The target is the small ribosomal subunit protein uS8 from bacteria, a protein that binds ribosomal RNA; the sequence shown may be one domain of it.

Target, uS8: MNFMDSISNMIIMLKNASLAGKESISFPSSKIKNAIAECLKKEGYVGQVSKKVKKGFPVLEIELVYTDKTPKITEVERISKQSRRVYFKMKDIHSIRNGSGLLVLSTPKGILSGKEARKEQVGGEALFKLW

The binder is an antibody Fv, a VH paired with a VL, and each chain is numbered sequentially from its first residue.

Starting design, VH and VL: VH: QVQLQESGPGLVKPSETLSLTCTVSGYSISEGGRWNWIRQPFGKGLEWMGYISYDGDTNFNPSLKNRVTISRDTSKNQFSLKLSSVTAADTAVYYCARLRSTSDDNYWGQGTTVTVSS VL: DIQMTQSPSSLSASVGDRVTITCRASQDIDNDLNWYQQKPGKAPKLLIYYANYLASGVPSRFSGSGSGTDYTFTISSLQPEDIATYFCQQGYRFTVTFGGGTKLEIK

Computed backbone of the complex, before any changes:
Amino acid sequence: MNFMDSISNMIIMLKNASLAGKESISFPSSKIKNAIAECLKKEGYVGQVSKKVKKGFPVLEIELVYTDKTPKITEVERISKQSRRVYFKMKDIHSIRNGSGLLVLSTPKGILSGKEARKEQVGGEALFKLW
Amino acid sequence: QVQLQESGPGLVKPSETLSLTCTVSGYSISEGGRWNWIRQPFGKGLEWMGYISYDGDTNFNPSLKNRVTISRDTSKNQFSLKLSSVTAADTAVYYCARLRSTSDDNYWGQGTTVTVSS
Amino acid sequence: DIQMTQSPSSLSASVGDRVTITCRASQDIDNDLNWYQQKPGKAPKLLIYYANYLASGVPSRFSGSGSGTDYTFTISSLQPEDIATYFCQQGYRFTVTFGGGTKLEIK
């Protein structure tokens, strides 16, 4: 049985759509995906995030970001996986690529970027990073 | 419901600049989308001219890019086309449109005819 | 530049016939392809988006298929109201290209 977790699917879809120059991407909505999308929007990695209904099913639609045809998202890396969870304490959270990338965590205070987690003084499960 | 409507002069003299405006209602052009201009000479096919995206980025048809400018006024929820140095070959119906391919959020204006004649 | 070659340029068929129109892209466009119906004096109307998704309110006799460079539009049983010109359109990356169109007539 081939299984890829839903977070991995989401971030790979974001990367592939961005590299293909797509205007937006959509996929089935969930609480975790919505929280991740809002985190990415707050940090400027995606644009408007919209919940829509498509053929009776809730979908999440995300506007992609480009500057002079260069996508904001160019690479993704899943950190924590079902088979191996990865946790960072607040003190161990560092900037990605000298401040040019984004780390996303699941924390007791919700889905936060590394910068937000340090500001809120929480650690959590390191979900993925992207740049 | 999202609606697009073209406006501007229907007659333009050769060598002058064609100027059209698209007014969008029911959606903010600064929140999402790529906002396109397309033209169609009578009885002929569709030619994409360019777009301005929700974040202000522009892209143009390479065959026209030296003559085409697309701009926006987000306070009026409008985007505009300027085509310089027009000739009779620029006589066409001009459409503004949203051409999203990842959903059925696809909207066209009714089209406006521009004739280039002296 | 991505070129879209649409065929045939015109087609005549009887009510009830299966109609097929094709578009070939000059390179892989990752299913970034729409199909439109255009009636005289009107703007194009979206029928199919992202190669094979039916737009809202469009009858189920319309469908799209294909991938990569080769895409097909089908009307499973032609109706009198389907007289129109049909266009494909790619939006891959940052440009847009329309196919040359197919004029569809009823015999």

The site on the target runs from the end of a helix (L19, A20) through the loop G21, K22 and E23 into strand residues S24 to S26. Neighboring strands add Q48, S50, K52, K54, E61 and E63, and loops add K55 and L64 to K69. It is a polar surface on which positive and negative side chains lie close together. Nothing here has been measured: the structures, like the effects on binding, are all computed predictions.

Each step below tests one or more substitutions on the best design so far, called the reference. The starting design is the first reference.

Step 1: VL D30W/D32A/Y50L

This step makes three VL substitutions, D30W and D32A in CDR-L1 and Y50L in CDR-L2. The variant is expected to be a much weaker binder, and the reference stays as it is. In the reference, VL D30 and VL D32 both form salt bridges with the target's K22, while VL Y50 only grazes that lysine. The model of the variant gives no reliable placement on the target, so its new contacts cannot be read. A likely reason is charge: neither tryptophan nor alanine can form a salt bridge with K22. The three substitutions are not separated.

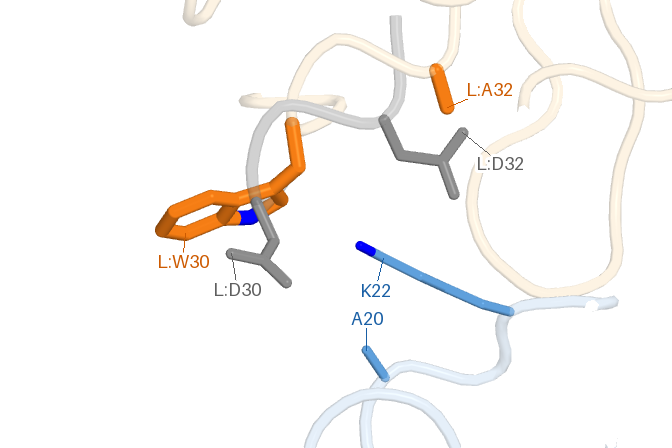
VL D30W and D32A near target residues A20 and K22, with the old side chains in gray, the new ones in orange and the target in blue. These views use one predicted model apiece and draw its polar contacts as dashes; only those that persist from model to model count as bonds in the text.

Step 2: VH G32D/Y54F

Two VH substitutions are made, G32D in CDR-H1 and Y54F in CDR-H2. Together they are predicted to boost binding, and the pair becomes the new reference. G32 has almost no contact with the target; D32 packs against Q48 and E63, although its negative charge sits close to that of E63. F54 keeps the packing of Y54 on G47 and E63 but gives up a hydrogen bond to the backbone of L64. Elsewhere, VH E31 now packs on Q48, VL D30 on K22 and VL Y53 on K55. VH N59 loses its hydrogen bond to K69 and VH R98 its salt bridge with E63, while VH D57 no longer crowds the like-charged D68. The added packing may outweigh the lost polar contacts, but the gain belongs to the pair.

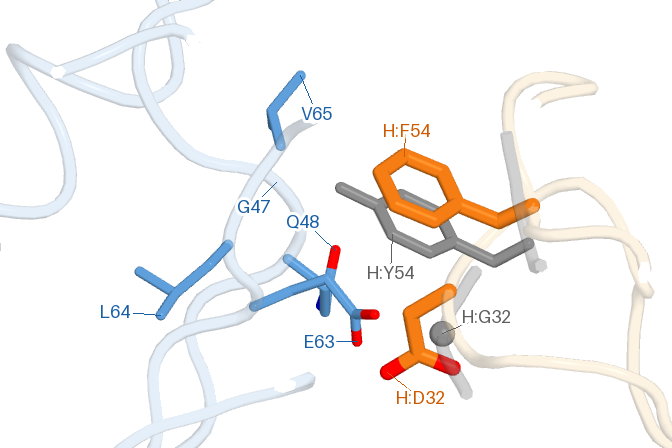
VH Y54F and G32D beside target residues G47, Q48, E63, L64 and V65.

Step 3: VH D32H/R34H/D57K

The substitutions are D32H and R34H in CDR-H1 and D57K in CDR-H2, all in VH. The triple is computed to be strongly unfavorable, so the reference is kept. There, D32 packs on the target's Q48 and E63. R34 hydrogen-bonds through its side chain to the backbone of G21 and through its own backbone to E23, and also packs on E23. D57 packs on T67 and hydrogen-bonds to the backbone of D68. No dependable pose emerges for the variant. Histidine is shorter than arginine, so H34 probably cannot replace all that R34 does, but the share of each substitution is unknown.

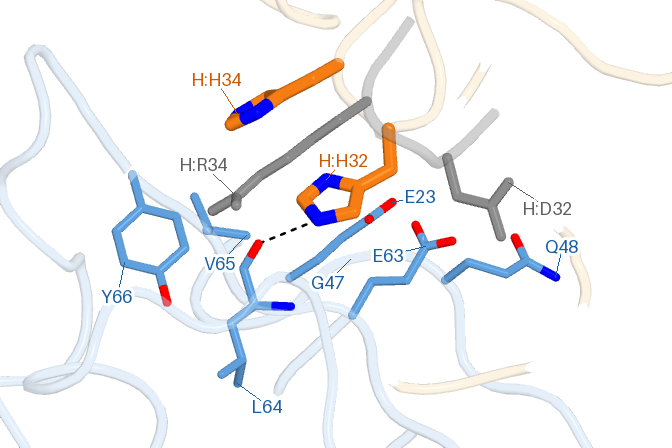
VH D32H and R34H with target residues E23, G47, Q48, E63, L64, V65 and Y66.

Step 4: VH G33A/VL Y49H

Here G33A in CDR-H1 is combined with VL Y49H, a framework position. The variant is inferior by the score, and the reference does not change. The backbone hydrogen bond from VH position 33 to the target's E63 survives the added methyl group. VL Y49 has only a slight contact with K54, and H49 has no lasting one. These small differences do not really explain the result.

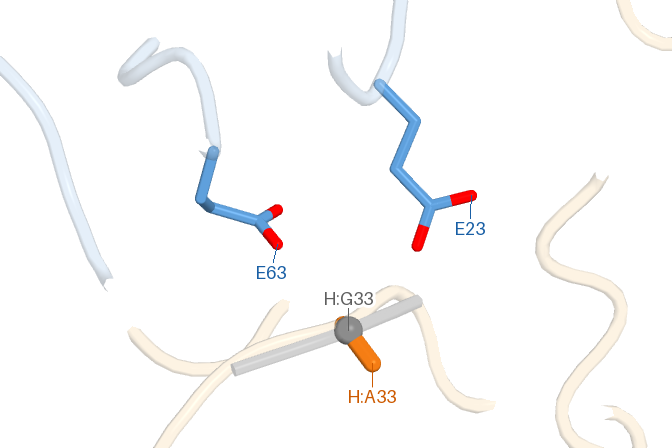
VH G33A next to target residues E23 and E63.

Step 5: VH R34E/VL Y53E

VH R34E in CDR-H1 is paired with VL Y53E in CDR-L2. This is predicted to diminish binding severely, and the reference stands. R34 holds the backbone of G21 and both bonds to and packs on E23; VL Y53 packs on K54 and K55. The variant cannot be placed on the target with confidence. Glutamate at VH 34 would put a negative charge beside the target's own E23, a probable source of repulsion. E53 would face two lysines, which on charge alone looks acceptable, but its effect is not isolated.

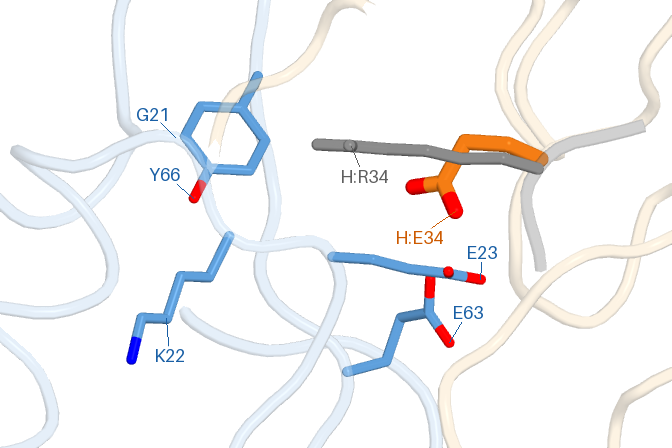
VH R34E, laid onto the earlier design's pose, with target residues G21, K22, E23, E63 and Y66.

Step 6: VH T102S/VL Y92W

This step joins T102S in CDR-H3 with VL Y92W in CDR-L3. The pair is expected to be a stronger binder and becomes the reference. S102 keeps the hydrogen bonds of T102 to the target's S24 and E61 and its backbone bond to K54. It adds packing on I25 and E61 and a backbone hydrogen bond to S26. W92 packs on A20 and K22, just as Y92 does. VH E31 and N59 gain hydrogen bonds to Q48 and K69, and VH R100 gains one to S24, while VH D57 loses its contacts with T67 and D68. The smaller serine may allow a closer fit against the strand, though the benefit of W92 cannot be told apart from it.

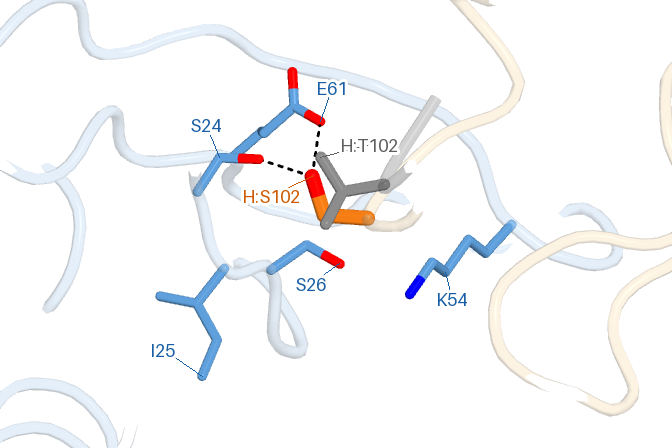
VH T102S against target residues S24, I25, S26, K54 and E61.

Step 7: VH D32N/N59E/VL D32W

Three substitutions come together: D32N in CDR-H1, N59E in CDR-H2 and VL D32W in CDR-L1. The variant is far inferior by the score, leaving the reference in place. VH D32 packs on Q48 and E63, VH N59 bonds to and packs on K69, and VL D32 lies at the edge of K22. No trustworthy complex is predicted for the variant. By charge, E59 should suit K69 and N32 should sit more easily near E63, so simple charge pairing does not account for the loss.

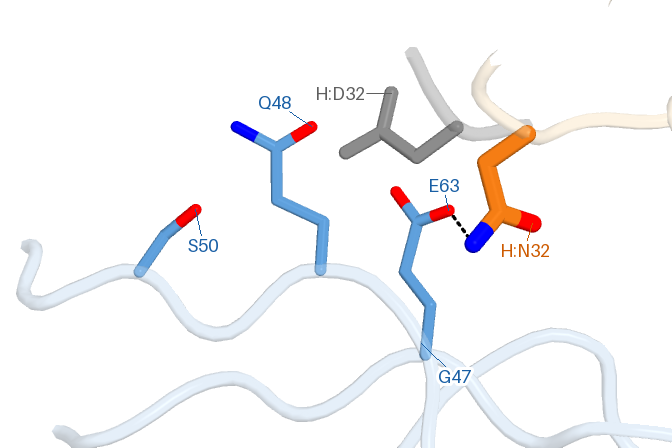
VH D32N near target residues G47, Q48, S50 and E63.

Step 8: VH D32Q/N59Y/VL Y53W

The substitutions are D32Q in CDR-H1, N59Y in CDR-H2 and VL Y53W in CDR-L2. Binding is predicted to diminish, and the reference is retained. Q32 still packs on Q48 and E63 and removes the like charge near E63. Y59 still packs on K69 but now bonds to its backbone, and W53 covers K54 and K55 as Y53 does. The losses lie nearby: VH E31 lets go of Q48, and VH R100 no longer packs on E61. VH F54 and D57 gain contacts, with G47 and with T67 and D68. The lost contacts may contribute, but they cannot be assigned to one substitution.

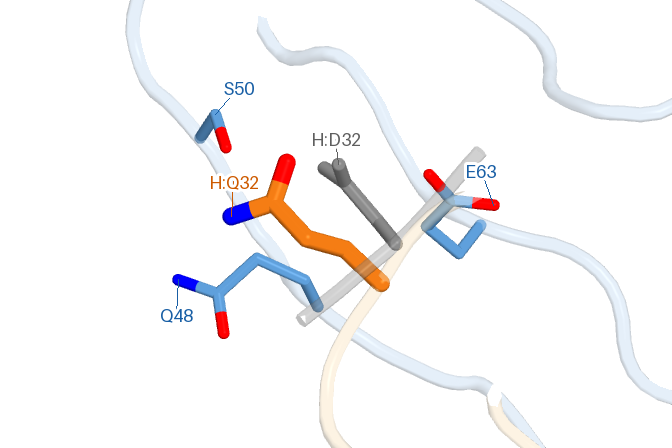
VH D32Q facing target residues Q48, S50 and E63.

Step 9: VH D105Y/VL R93F

D105Y in CDR-H3 is tested with VL R93F in CDR-L3. The pair is computed to be highly unfavorable, and the reference is unchanged. D105 forms a salt bridge with the target's K52, despite E61 nearby, and VL R93 makes a backbone-to-backbone hydrogen bond with A20. In the variant the binder sits differently on the target: Y105 packs on K69, and F93 on Q48, S50 and E61. Tyrosine cannot replace the salt bridge to K52, which probably contributes, but the shift in pose blurs any finer account.

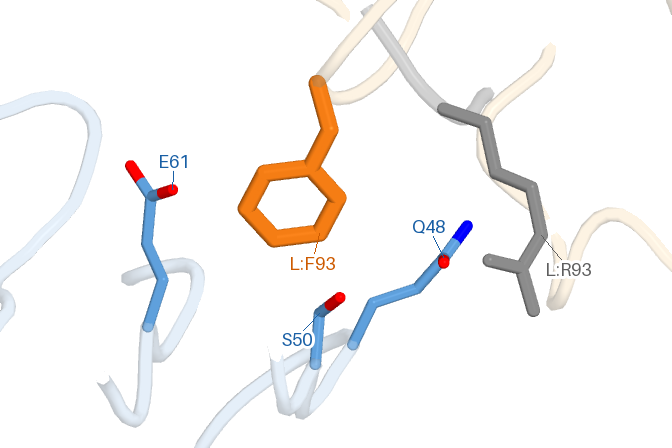
VL R93F with target residues Q48, S50 and E61, the old binder laid onto the new pose.

Step 10: VH E31K/VL G91S/T95R

E31K in CDR-H1 is joined by two CDR-L3 substitutions in VL, G91S and T95R. The triple is computed to be favorable and is carried forward as the reference. K31 still packs on the target's Q48 but loses the hydrogen bond of E31. S91 gains a faint touch on G21, and R95 brings a positive charge near K69, which is not obviously helpful. VL D32 now packs on K22, while VH N59 loses its hydrogen bond to K69. The contacts do not clearly explain the improvement.

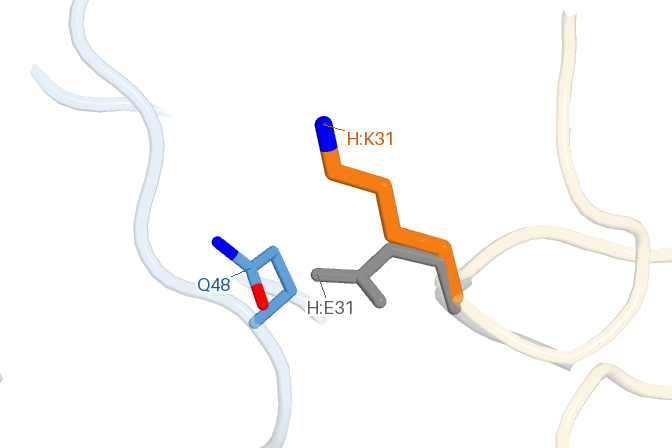
VH E31K beside target residue Q48.

Step 11: VH N59H/VL Y49W

N59H in CDR-H2 is combined with VL Y49W in the framework. The variant is expected to be a weaker binder, so the reference remains. H59 packs on the target's K69 as N59 does, and W49 packs on K54 as Y49 does. With the listed contacts alike before and after, the cause stays open.

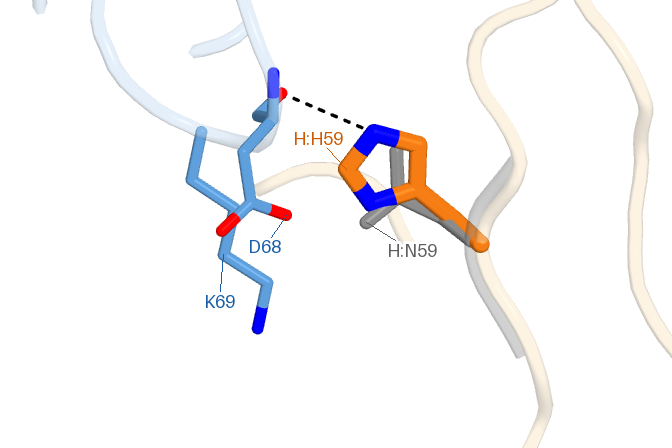
VH N59H close to target residues D68 and K69.

Step 12: VH K31L/VL F94L

K31L in CDR-H1 is made along with VL F94L in CDR-L3. The pair is inferior by the score, and the reference holds. L31 still packs on Q48, and L94 reaches the same target residues as F94: G21, Y66 and K69. VH D57 even regains a hydrogen bond to the backbone of D68. Leucine lacks the aromatic ring of phenylalanine, so its packing on Y66 and K69 may be poorer, but K31L could equally be to blame.

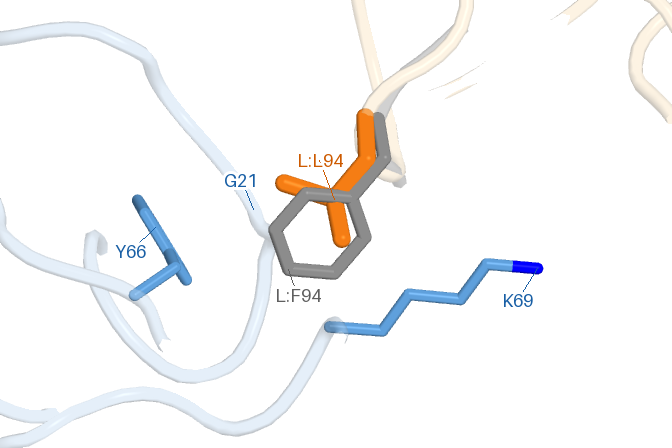
VL F94L among target residues G21, Y66 and K69.

Step 13: VH G33R/R34T/VL I29S

G33R and R34T in CDR-H1 are combined with VL I29S in CDR-L1. Binding is predicted to diminish sharply, and the reference is kept. G33 gives a backbone hydrogen bond to E63, R34 holds G21 and E23, and VL I29 has no steady contact to lose. The variant's pose is too uncertain to interpret. Threonine is short and uncharged, so it probably cannot do the work of R34; R33, although opposite in charge to E63, does not rescue the combination.

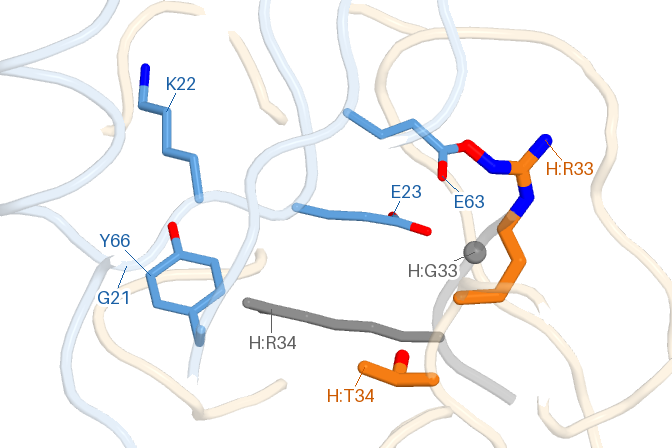
VH R34T and G33R around target residues G21, K22, E23, E63 and Y66.

Step 14: VH F54L/VL F94L

F54L in CDR-H2 is paired with VL F94L. The variant is expected to be a much weaker binder, and the reference stays. L54 packs on E63 and L94 on G21, Y66 and K69, the same partners as the phenylalanines, and VH D57 again gains its bond to D68. Step 12 starts from the same reference and shares F94L, yet its loss is smaller. Next to L94, then, F54L is predicted to cost more than K31L, perhaps because an aromatic ring is lost.

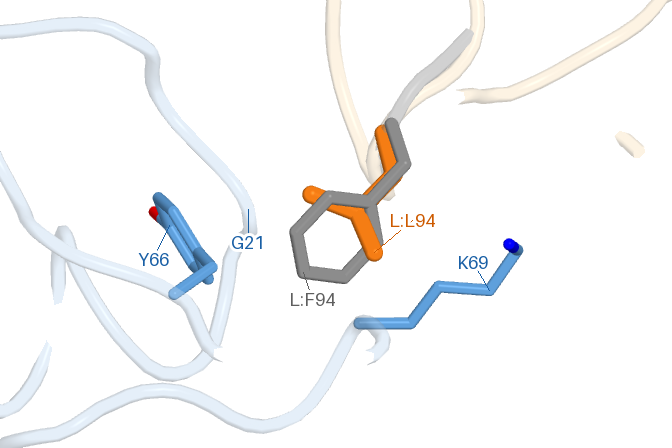
VL F94L, from the pair with VH F54L, and target residues G21, Y66 and K69.

Step 15: VH K31Q/G33K/VL W92V

K31Q and G33K in CDR-H1 are combined with VL W92V in CDR-L3. The triple is computed to be unfavorable, and the reference is not replaced. Q31 loses the packing on Q48, K33 loses the backbone hydrogen bond to E63, and V92 keeps K22 but gives up A20. A regained hydrogen bond from VH N59 to K69 does not compensate. Valine is much smaller than tryptophan, which fits the lost contact with A20, but all three changes may contribute.

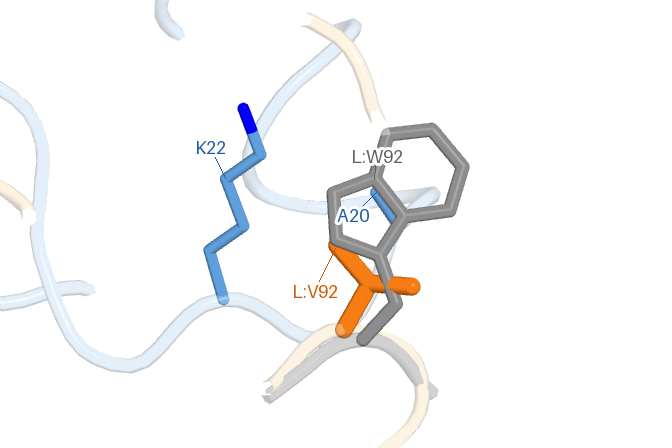
VL W92V by target residues A20 and K22.

The best design overall is therefore the reference set in step 10. It is predicted to be a far stronger binder than the starting design, with a confidently modelled interface. It carries VH E31K, G32D, Y54F and T102S and VL G91S, Y92W and T95R.

Final design, VH and VL: VH: QVQLQESGPGLVKPSETLSLTCTVSGYSISKDGRWNWIRQPFGKGLEWMGYISFDGDTNFNPSLKNRVTISRDTSKNQFSLKLSSVTAADTAVYYCARLRSSSDDNYWGQGTTVTVSS VL: DIQMTQSPSSLSASVGDRVTITCRASQDIDNDLNWYQQKPGKAPKLLIYYANYLASGVPSRFSGSGSGTDYTFTISSLQPEDIATYFCQQSWRFRVTFGGGTKLEIK

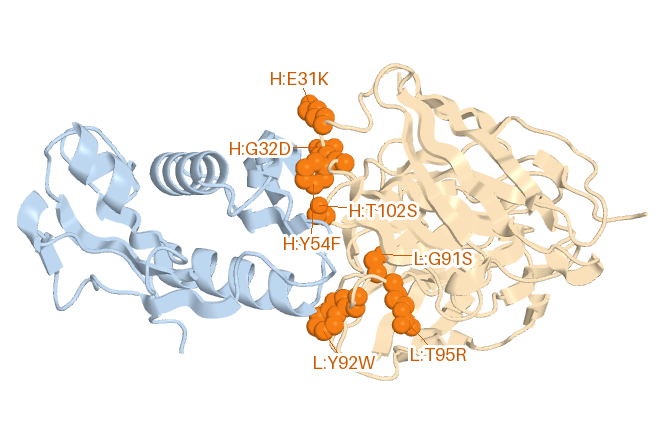
The whole final complex, target in pale blue and binder in pale orange, with the side chains that differ from the start as orange spheres.

What this target wants from a binder

The predictions favor a binder that answers the site's mixed charges and packs around them. In VH, position 34 favors arginine, which reaches G21 and E23; histidine, glutamate and threonine all appear in strongly losing combinations. R100, never varied, bridges E23, E61 and E63. D105 pairs with K52, and the one variant that removes it fares much worse. Serine at 102 suits the strand around S24, though it arrives with VL W92.

VH 32 favors aspartate over histidine, asparagine and glutamine, even with E63 close by, so a like charge alone is a poor reason to replace it. VH 33 is best left as glycine, and VH 59 as asparagine. Phenylalanine at VH 54 is favored over leucine, and lysine at VH 31 over leucine and glutamine.

In VL, acidic residues at 30 and 32 suit K22. Aromatic side chains are favored at 49, 53, 92 and 94, over K54, K55, A20, K22, Y66 and K69, but swapping one aromatic for another is not automatically safe, as W49 and W53 show.

The choices to avoid are removing the charged residues that face K22, E23 and K52, and trading aromatic packing for small or aliphatic side chains. Most of these substitutions are tested in company, so each preference is a lead rather than a proven rule. Similar contacts also do not guarantee a similar prediction.